Researcher: This site on a Tlde1 domain-containing protein from Pseudomonadota mixes arginines with aromatic and polar groups. A binder must strip water from that surface and supply suitable partners in return. How does a nanobody manage it?

The target is: MPWQYSQRTGQLTRGTGPVVGQGYSGRGVGQNNPQMQNQVGMGPIPTGSYSIGAPFHHSHAGGYTMRLTPDVGTDTQHRSGFMIHGDSTAHPGQASDGCIVLDRRVRVLIWNSGDRQINVVP

The starting nanobody is: DVQLVESGGGLVQPGGSLRLSCAYSGSTSNIESLDWYRQAPGKERELVAGIFLEFIPLADSTNYADSVKGRFTISRDSAKNTVYLQMNSLKPEDTAVYYCNAYVRIGGLQYDYWGQGTQVTVSS

Folding the sequences together gives this model.
Amino acid sequence: MPWQYSQRTGQLTRGTGPVVGQGYSGRGVGQNNPQMQNQVGMGPIPTGSYSIGAPFHHSHAGGYTMRLTPDVGTDTQHRSGFMIHGDSTAHPGQASDGCIVLDRRVRVLIWNSGDRQINVVP
Amino acid sequence: DVQLVESGGGLVQPGGSLRLSCAYSGSTSNIESLDWYRQAPGKERELVAGIFLEFIPLADSTNYADSVKGRFTISRDSAKNTVYLQMNSLKPEDTAVYYCNAYVRIGGLQYDYWGQGTQVTVSS
């Protein structure tokens, strides 16, 4: 059952189930703002379906980072490089230029579920 | 700060076994998880296995990369402040430097601490 992330609320669910966690995507006036998903470096991750890659250490995003590869048919608004990662220690709440920021505990739940797909919705 | 020291690496033939140890010390009361990562030359440092030190109602206390599931086992001896990685049925693709990582949360801030690594080489 695929994961679902709401751009507007930052809520993560497993399919239509209860909220498992909450995060954010984008920065400034673009953070969690579906109307700005075409704004490179500002808007949230665009709506669509993404495949979740194996956790790794990213030099800027930190440990337990997972790449999001857009599935066929997902319109990324000419944006790329999407990931799920943790918040910034130096600038909490400001760690995303379009990636999904979620707590470590939630990211482990995503991976441990065996579900490798996330649907981004408004 | 948390200090981490890995040991137990070495040269082993395919199909063999090794047990890695990671001794952790310092400000350990805020450690949320201890993980093993590995890095082969020219590749990213990838997750191997992790263990949570706190209760999580919906999740297992351990998690694994798909490529090692069923072959590797992470465990912890809290009395010795040591986490272990038992590696069985080793393959040449398991060759890498293995790193211990401590994930720490203090007041909403997140920190990762790393050991210096221990080399594992699987070769005939």
């Amino acid at each position: 059952m695929p994961w679902q992330y709401s751009q507007r609320t930052g809520q993560l669910t497993r399919g239509t189930g209860p909220v498992v966690g909450q995060g954010y995507s984008g920065r400034g006036v673009g953070q969690n703002n579906p109307q700005m998903q075409n704004q490179v470096g500002m808007g949230p991750i665009p709506t669509g379906s993404y495949s979740i890659g194996a956790p790794f250490h990213h030099s800027h995003a930190g440990g337990y980072t997972m790449r999001l590869t857009p599935d066929v048919g997902t319109d990324t608004q000419h944006r790329s490089g999407f990931m799920i990662h943790g918040d910034s220690t130096a600038h909490p709440g400001q760690a995303s230029d379009g990636c999904i920021v979620l707590d470590r505990r939630v990211r482990v739940l995503i991976w441990n579920s065996g579900d490798r797909q996330i649907n981004v919705v408004p | 700060d948390v200090q981490l020291v890995e040991s137990g690496g070495g040269l082993v033939q395919p199909g063999g076994s090794l047990r890695l140890s990671c001794a952790y010390s310092g400000s350990t009361s805020n450690i949320e998880s201890l993980d093993w990562y590995r890095q082969a030359p020219g590749k990213e440092r990838e997750l191997v296995a992790g263990i949570f030190l706190e209760f999580i109602p919906l999740a297992d206390s351990t998690n694994y990369a798909d490529s090692v599931k069923g072959r590797f086992t992470i465990s912890r001896d809290s009395a010795k402040n040591t986490v272990y990685l038992q590696m069985n049925s080793l393959k040449p693709e398991d060759t890498a430097v293995y790193y211990c990582n401590a994930y720490v949360r203090i007041g909403g801030l997140q920190y990762d601490y790393w050991g210096q690594g221990t080399q594992v080489t699987v070769s005939s």

Modeller: Its framework lies against target Pro55, Phe56, His57 and Tyr64, while its CDR loops meet target Arg104 and Arg105, on a helix, and Thr89, in a loop. Numbering is sequential along each chain, with no antibody scheme, and mutations always refer to the binder. All structures and binding changes here are computed, and none is confirmed by measurement.

Researcher: Does combining p.Ser33Leu, p.Asn101Gly, p.Tyr103Lys and p.Leu109Ala strengthen binding?

Modeller: No, predicted binding gets much weaker, with no reliable pose. Binder Tyr103 rests on target Arg104, so a lysine there may repel it, though any of the four could contribute.

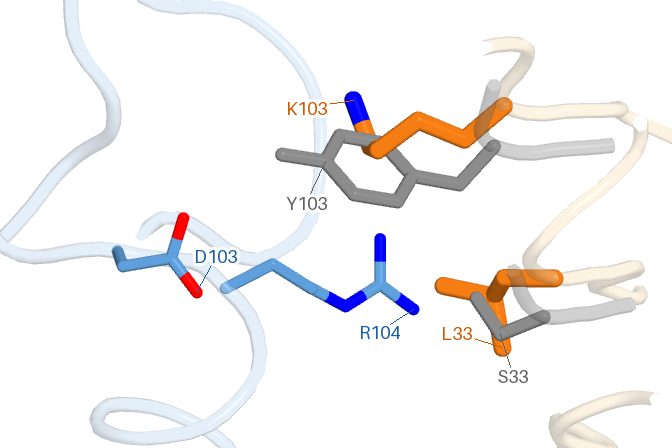
The sites of p.Tyr103Lys and p.Ser33Leu with target Asp103 and Arg104, showing old side chains in gray, new ones in orange and the target's in blue. Only one of the repeated predictions is pictured each time, with dashes for its possible hydrogen bonds; only those that persist from model to model count as bonds in the text.

Researcher: Which direction does affinity move with p.Asp35Asn, p.Leu109Pro, p.Tyr111Phe and p.Asp112Gly?

Modeller: Sharply downward in the prediction, and the placement is uncertain. Binder Asp35 and Asp112 both form salt bridges with target Arg104, and neutralising them plausibly costs that anchorage. The other mutations alter CDR3 side chains lying on target Thr89.

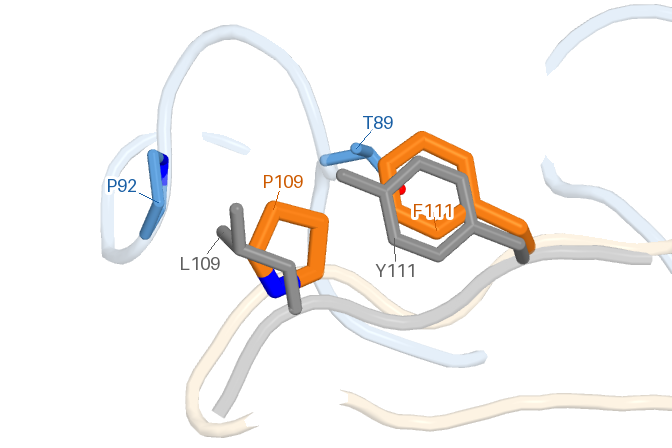
p.Leu109Pro and p.Tyr111Phe, laid onto the earlier pose, with target Thr89 and Pro92.

Researcher: Is binding preserved, improved or reduced following p.Phe52Leu, p.Leu53Met and p.Gln110Glu?

Modeller: Improved, as modelled, so this becomes the working design. In CDR3, Glu110 keeps the backbone hydrogen bond to target Thr89 and adds a salt bridge with target Arg107, which neutral glutamine cannot make. In CDR2, Leu52 still covers target Arg105 and Val108, and Met53 gains a backbone hydrogen bond to that arginine. Either new contact may help.

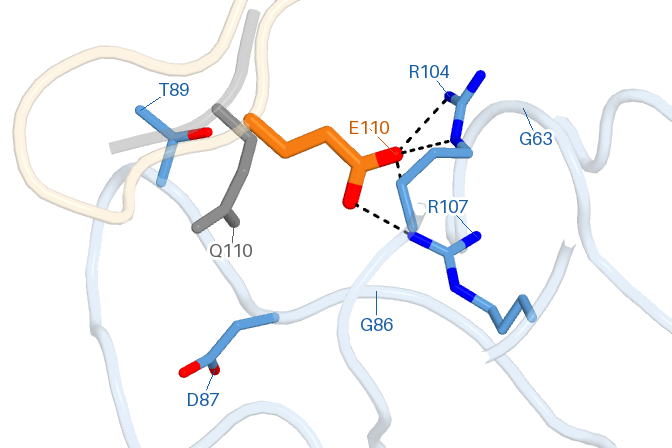
p.Gln110Glu with target Thr89, Arg104 and Arg107.

Researcher: Do p.Ser33Arg, p.Asp35Ile, p.Arg105Tyr and p.Tyr111Thr make it bind more tightly?

Modeller: No, it is expected to bind far more weakly, and no convincing complex emerges. Two salt bridges lose a partner: binder Asp35 to target Arg104, and binder Arg105 to target Asp103. Binder Arg33 would also bring positive charge close to target Arg104.

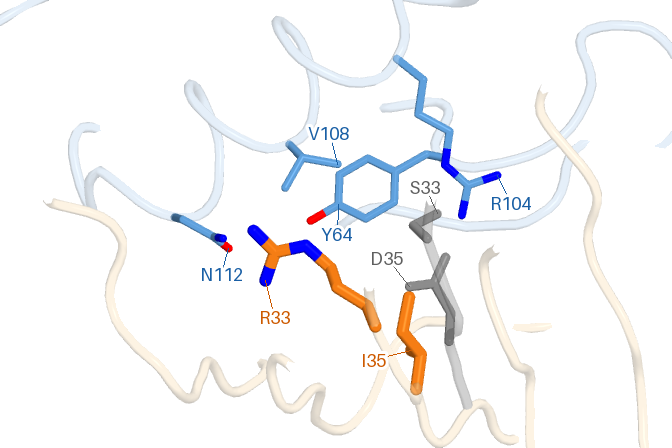
p.Asp35Ile and p.Ser33Arg with target Tyr64, Arg104 and Val108.

Researcher: Where does affinity go with p.Glu54Pro, p.Tyr103Asp and p.Gly108Ser?

Modeller: Upward, by prediction, and all three carry forward. Binder Asp103 keeps the tyrosine's contact with target Arg104 and adds a salt bridge, while binder Ser33 gains a hydrogen bond to the same arginine. That may outweigh losing the bridge from binder Glu54 to target Arg105, which binder Glu32 now contacts. The new Ser108 only grazes target Asp87.

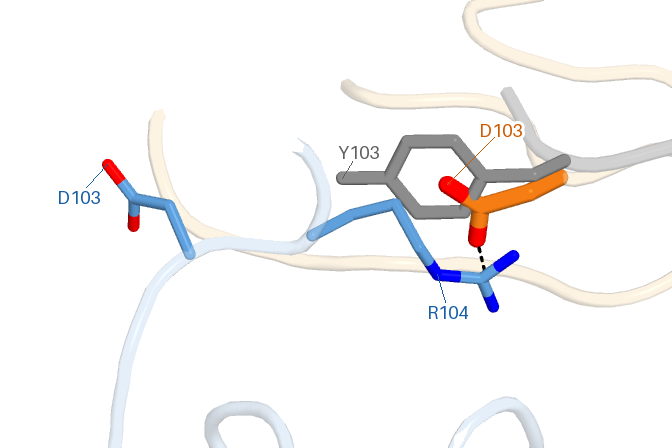
p.Tyr103Asp with target Asp103 and Arg104.

Researcher: How does binding fare after p.Asp103Ser, p.Arg105Met and p.Asp112Lys?

Modeller: Computed binding is greatly reduced, with no trustworthy pose. CDR3 gives up the charges that pair with target Arg104 and Asp103, and lysine replaces an aspartate hydrogen-bonded to the backbone of target Gly63. Poorer charge matching is a likely cause.

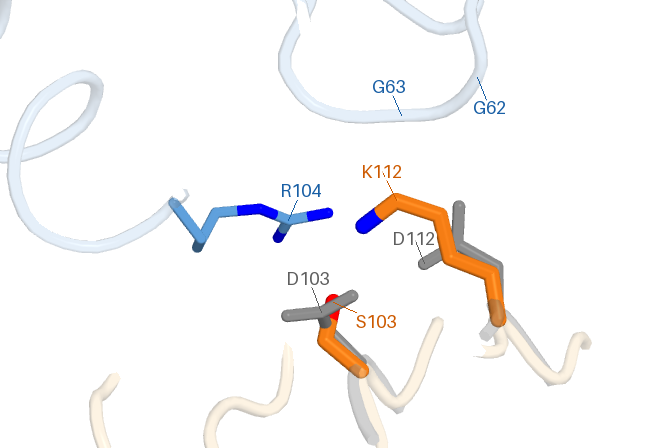
p.Asp112Lys and p.Asp103Ser, laid onto the earlier pose, with target Gly62, Gly63 and Arg104.

Researcher: Is binding stronger with p.Glu32Gln, p.Asn101Tyr, p.Leu109Ile and p.Asp112Leu?

Modeller: No, it is predicted to be much weaker, and the binder cannot be placed with confidence. Gln32 forfeits a salt bridge to target Arg105, and Leu112 cannot make the aspartate's side-chain hydrogen bond. Tyr101 adds bulk near target Arg104, and Ile109 reshapes a contact with target Thr89 and Pro92. Their effects cannot be separated.

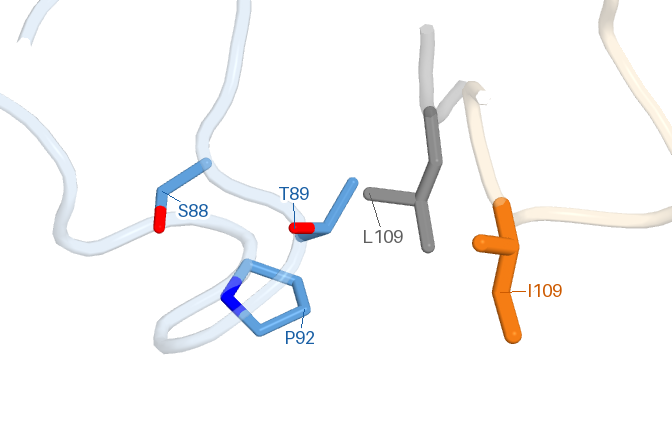
p.Leu109Ile, laid onto the earlier pose, with target Ser88, Thr89 and Pro92.

Researcher: Which way does affinity shift with p.Ser33Pro, p.Asp35Ser and p.Phe55Leu?

Modeller: Steeply downward in the model, without a dependable pose. The two CDR1 mutations remove the hydroxyl and carboxylate that hold target Arg104, which probably matters more than changing binder Phe55, a residue that only brushes target Arg105.

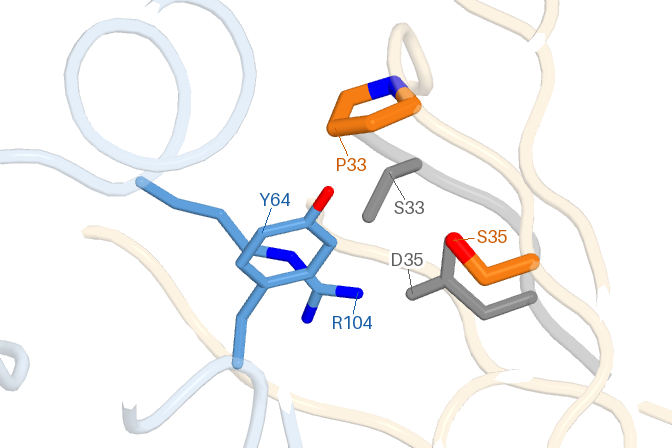
p.Ser33Pro and p.Asp35Ser with target Tyr64 and Arg104.

Researcher: Do p.Glu32Gln, p.Met53Phe, p.Phe55Leu and p.Leu109Ala preserve, improve or reduce binding?

Modeller: They improve predicted binding and join the working design. Where leucine touches target Thr89 and Pro92, Ala109 nestles against target Asp87, Ser88 and Thr89, and binder Ser108 now hydrogen-bonds to that aspartate. The smaller side chain may let the loops approach. Binder Leu55 settles on target Arg105, Phe53 keeps the backbone bond to it, and Gln32 trades its salt bridge for contact with target Arg104. Three of these mutations also appear in poorly scoring combinations, so a group's outcome is no verdict on each member.

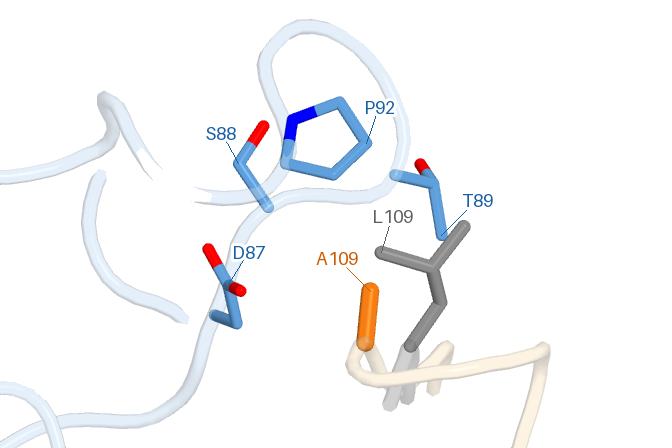
p.Leu109Ala with target Asp87, Ser88, Thr89 and Pro92.

Researcher: Do p.Leu52Thr, p.Phe53Gln and p.Leu55Met strengthen binding?

Modeller: No, modelled binding gets weaker. Binder Thr52 still meets target Arg105 but loses target Val108, and Gln53 no longer makes the backbone hydrogen bond. Met55 keeps its predecessor's contact. A more polar CDR2 seems to cover this helix less well.

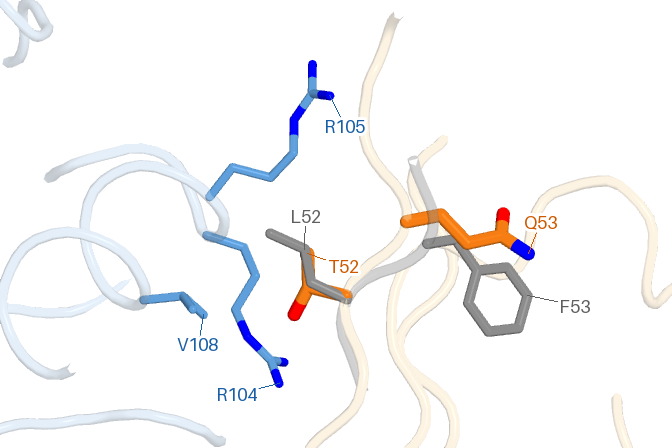
p.Leu52Thr and p.Phe53Gln with target Arg104, Arg105 and Val108.

Researcher: In which direction do p.Asn30Gly, p.Phe53Trp and p.Asp103Gly take affinity?

Modeller: Downward, as computed. Binder Gly103 loses the salt bridge and most contact with target Arg104, and CDR3 loosens from target Asp87. The missing carboxylate is the likeliest cause, since binder Trp53 keeps its backbone bond and position 30 has no stable contact either way.

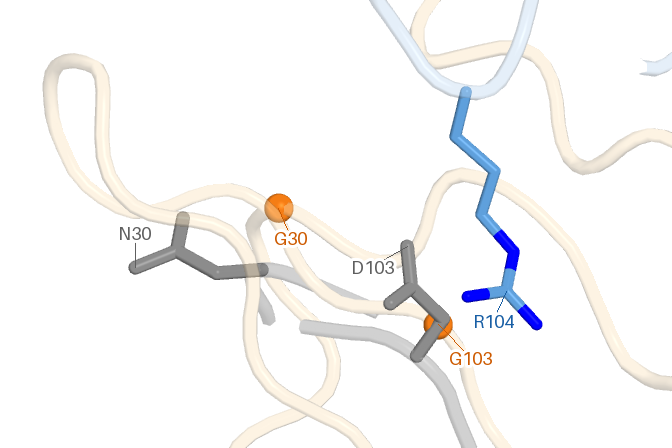
p.Asp103Gly and p.Asn30Gly with target Arg104.

Researcher: What happens to binding following p.Pro54Val, p.Asp103His, p.Ala109Leu and p.Asp112Glu?

Modeller: It is heavily reduced in the prediction, and the pose shifts. Binder His103 offers target Arg104 a hydrogen bond in place of a salt bridge. Glu112 still pairs with that arginine but drops the bond to target Gly63, while Val54 and Leu109 find no lasting contact. Binder Tyr37 and Leu47 also let go of target Tyr64, so the larger side chains may unseat the framework.

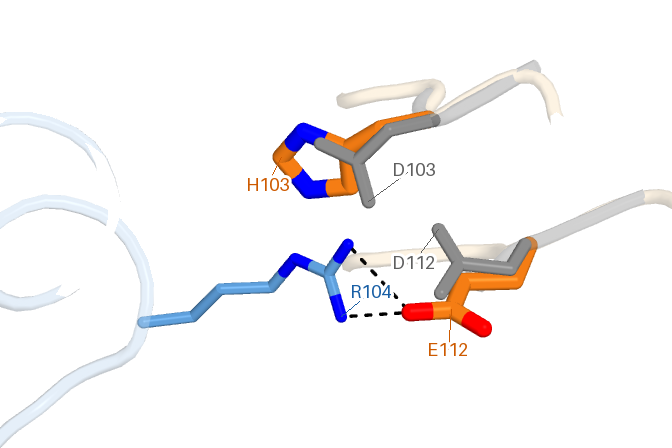
p.Asp112Glu and p.Asp103His with target Arg104, the old binder laid onto the new pose.

Researcher: Does binding tighten with p.Ser33Arg, p.Ile106Leu and p.Ser108Ala?

Modeller: No, it is expected to weaken greatly, and no credible pose appears. Binder Arg33 puts a bulky cation where serine hydrogen-bonds to target Arg104, Ala108 lacks the hydroxyl for target Asp87, and Leu106 alters a contact with target Thr89. Repulsion and lost bonds may both count.

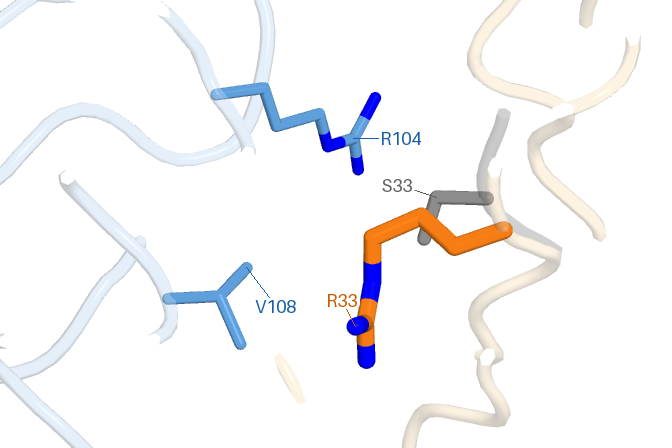
p.Ser33Arg with target Arg104 and Val108.

Researcher: Which way do p.Ser33Asp, p.Arg105Lys and p.Ala109Gln move affinity?

Modeller: Predicted affinity falls. Binder Asp33 does form a salt bridge with target Arg104, but binder Lys105 hardly reaches target Asp103, despite keeping the charge. Gln109 hydrogen-bonds to the backbone of target Thr89, while CDR3 loses contact with target Asp87 and Ser88. One added bridge apparently cannot cover those losses.

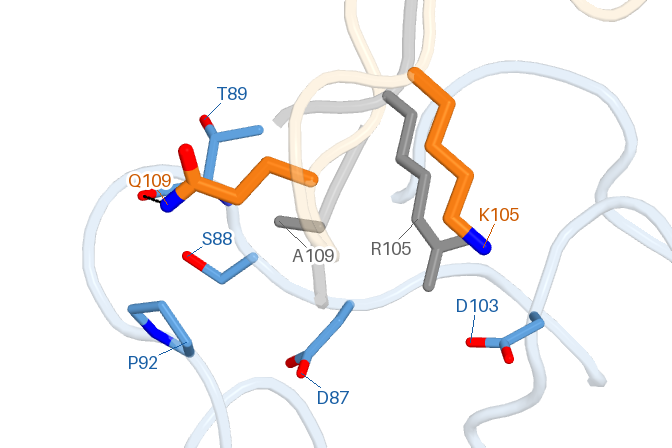
p.Ala109Gln and p.Arg105Lys with target Asp87, Ser88, Thr89 and Asp103.

Researcher: Is binding preserved, improved or reduced with p.Asp35Lys, p.Leu55Ile, p.Arg105Glu and p.Ala109Lys?

Modeller: Greatly reduced by prediction, with the docking left in doubt. Two salt bridges would become like-charge pairs, binder Lys35 facing target Arg104 and binder Glu105 facing target Asp103. Lys109 may also crowd the target loop that alanine fits against.

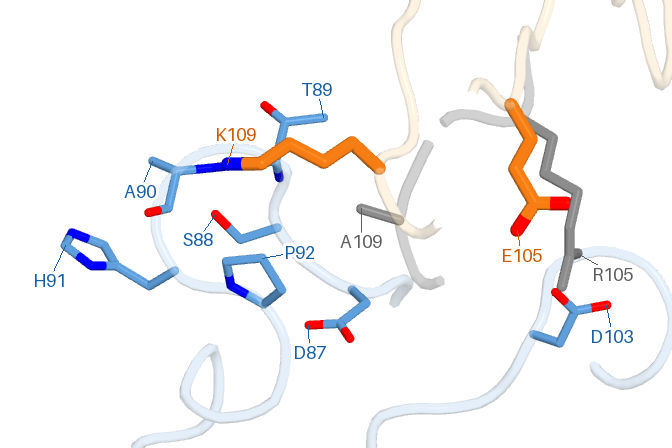
p.Arg105Glu and p.Ala109Lys, laid onto the earlier pose, with target Asp87, Ser88, Thr89 and Asp103.

Researcher: Which design comes out best overall?

Modeller: The working design from the ninth step, which also carries the third and fifth. Its modelled interface is confident, and its predicted binding is far better than the starting nanobody's.

Its sequence is: DVQLVESGGGLVQPGGSLRLSCAYSGSTSNIQSLDWYRQAPGKERELVAGILFPLIPLADSTNYADSVKGRFTISRDSAKNTVYLQMNSLKPEDTAVYYCNADVRIGSAEYDYWGQGTQVTVSS

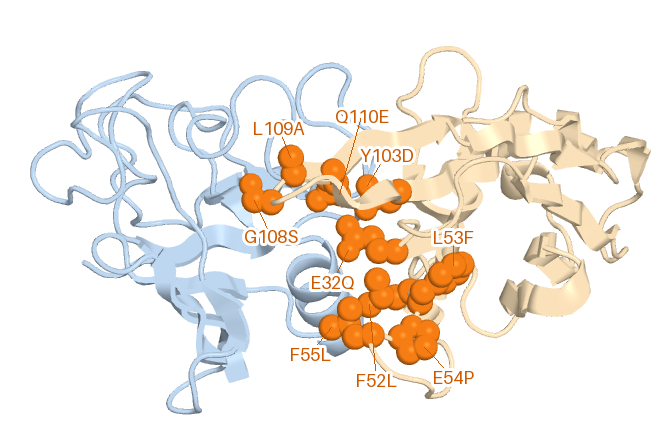
The final complex, target in pale blue and binder in pale orange, with side chains that differ from the start as orange spheres.

Researcher: What does this target want from a binder?

Modeller: The predictions favor acidic partners around target Arg104: binder Asp35, Asp103, Asp112 and Glu110, the last also pairing with target Arg107. They favor a small hydroxyl at binder 33, and arginine at binder 105 to reach target Asp103.

Against target Arg105 and Val108, they favor hydrophobic CDR2 residues such as Leu52 and Leu55. At the target loop from Asp87 to Thr89, they favor compact binder Ser108 and Ala109 beside Ile106. The unmutated framework supplies the rest, with binder Tyr37, Glu44, Arg45, Leu47 and Asn63 holding target Pro55 to His57, Tyr64 and Arg67.

They disfavor cations near target Arg104, removing its carboxylate partners, and bulk at binder 109. Because every step combines mutations, each single-position preference remains an inference.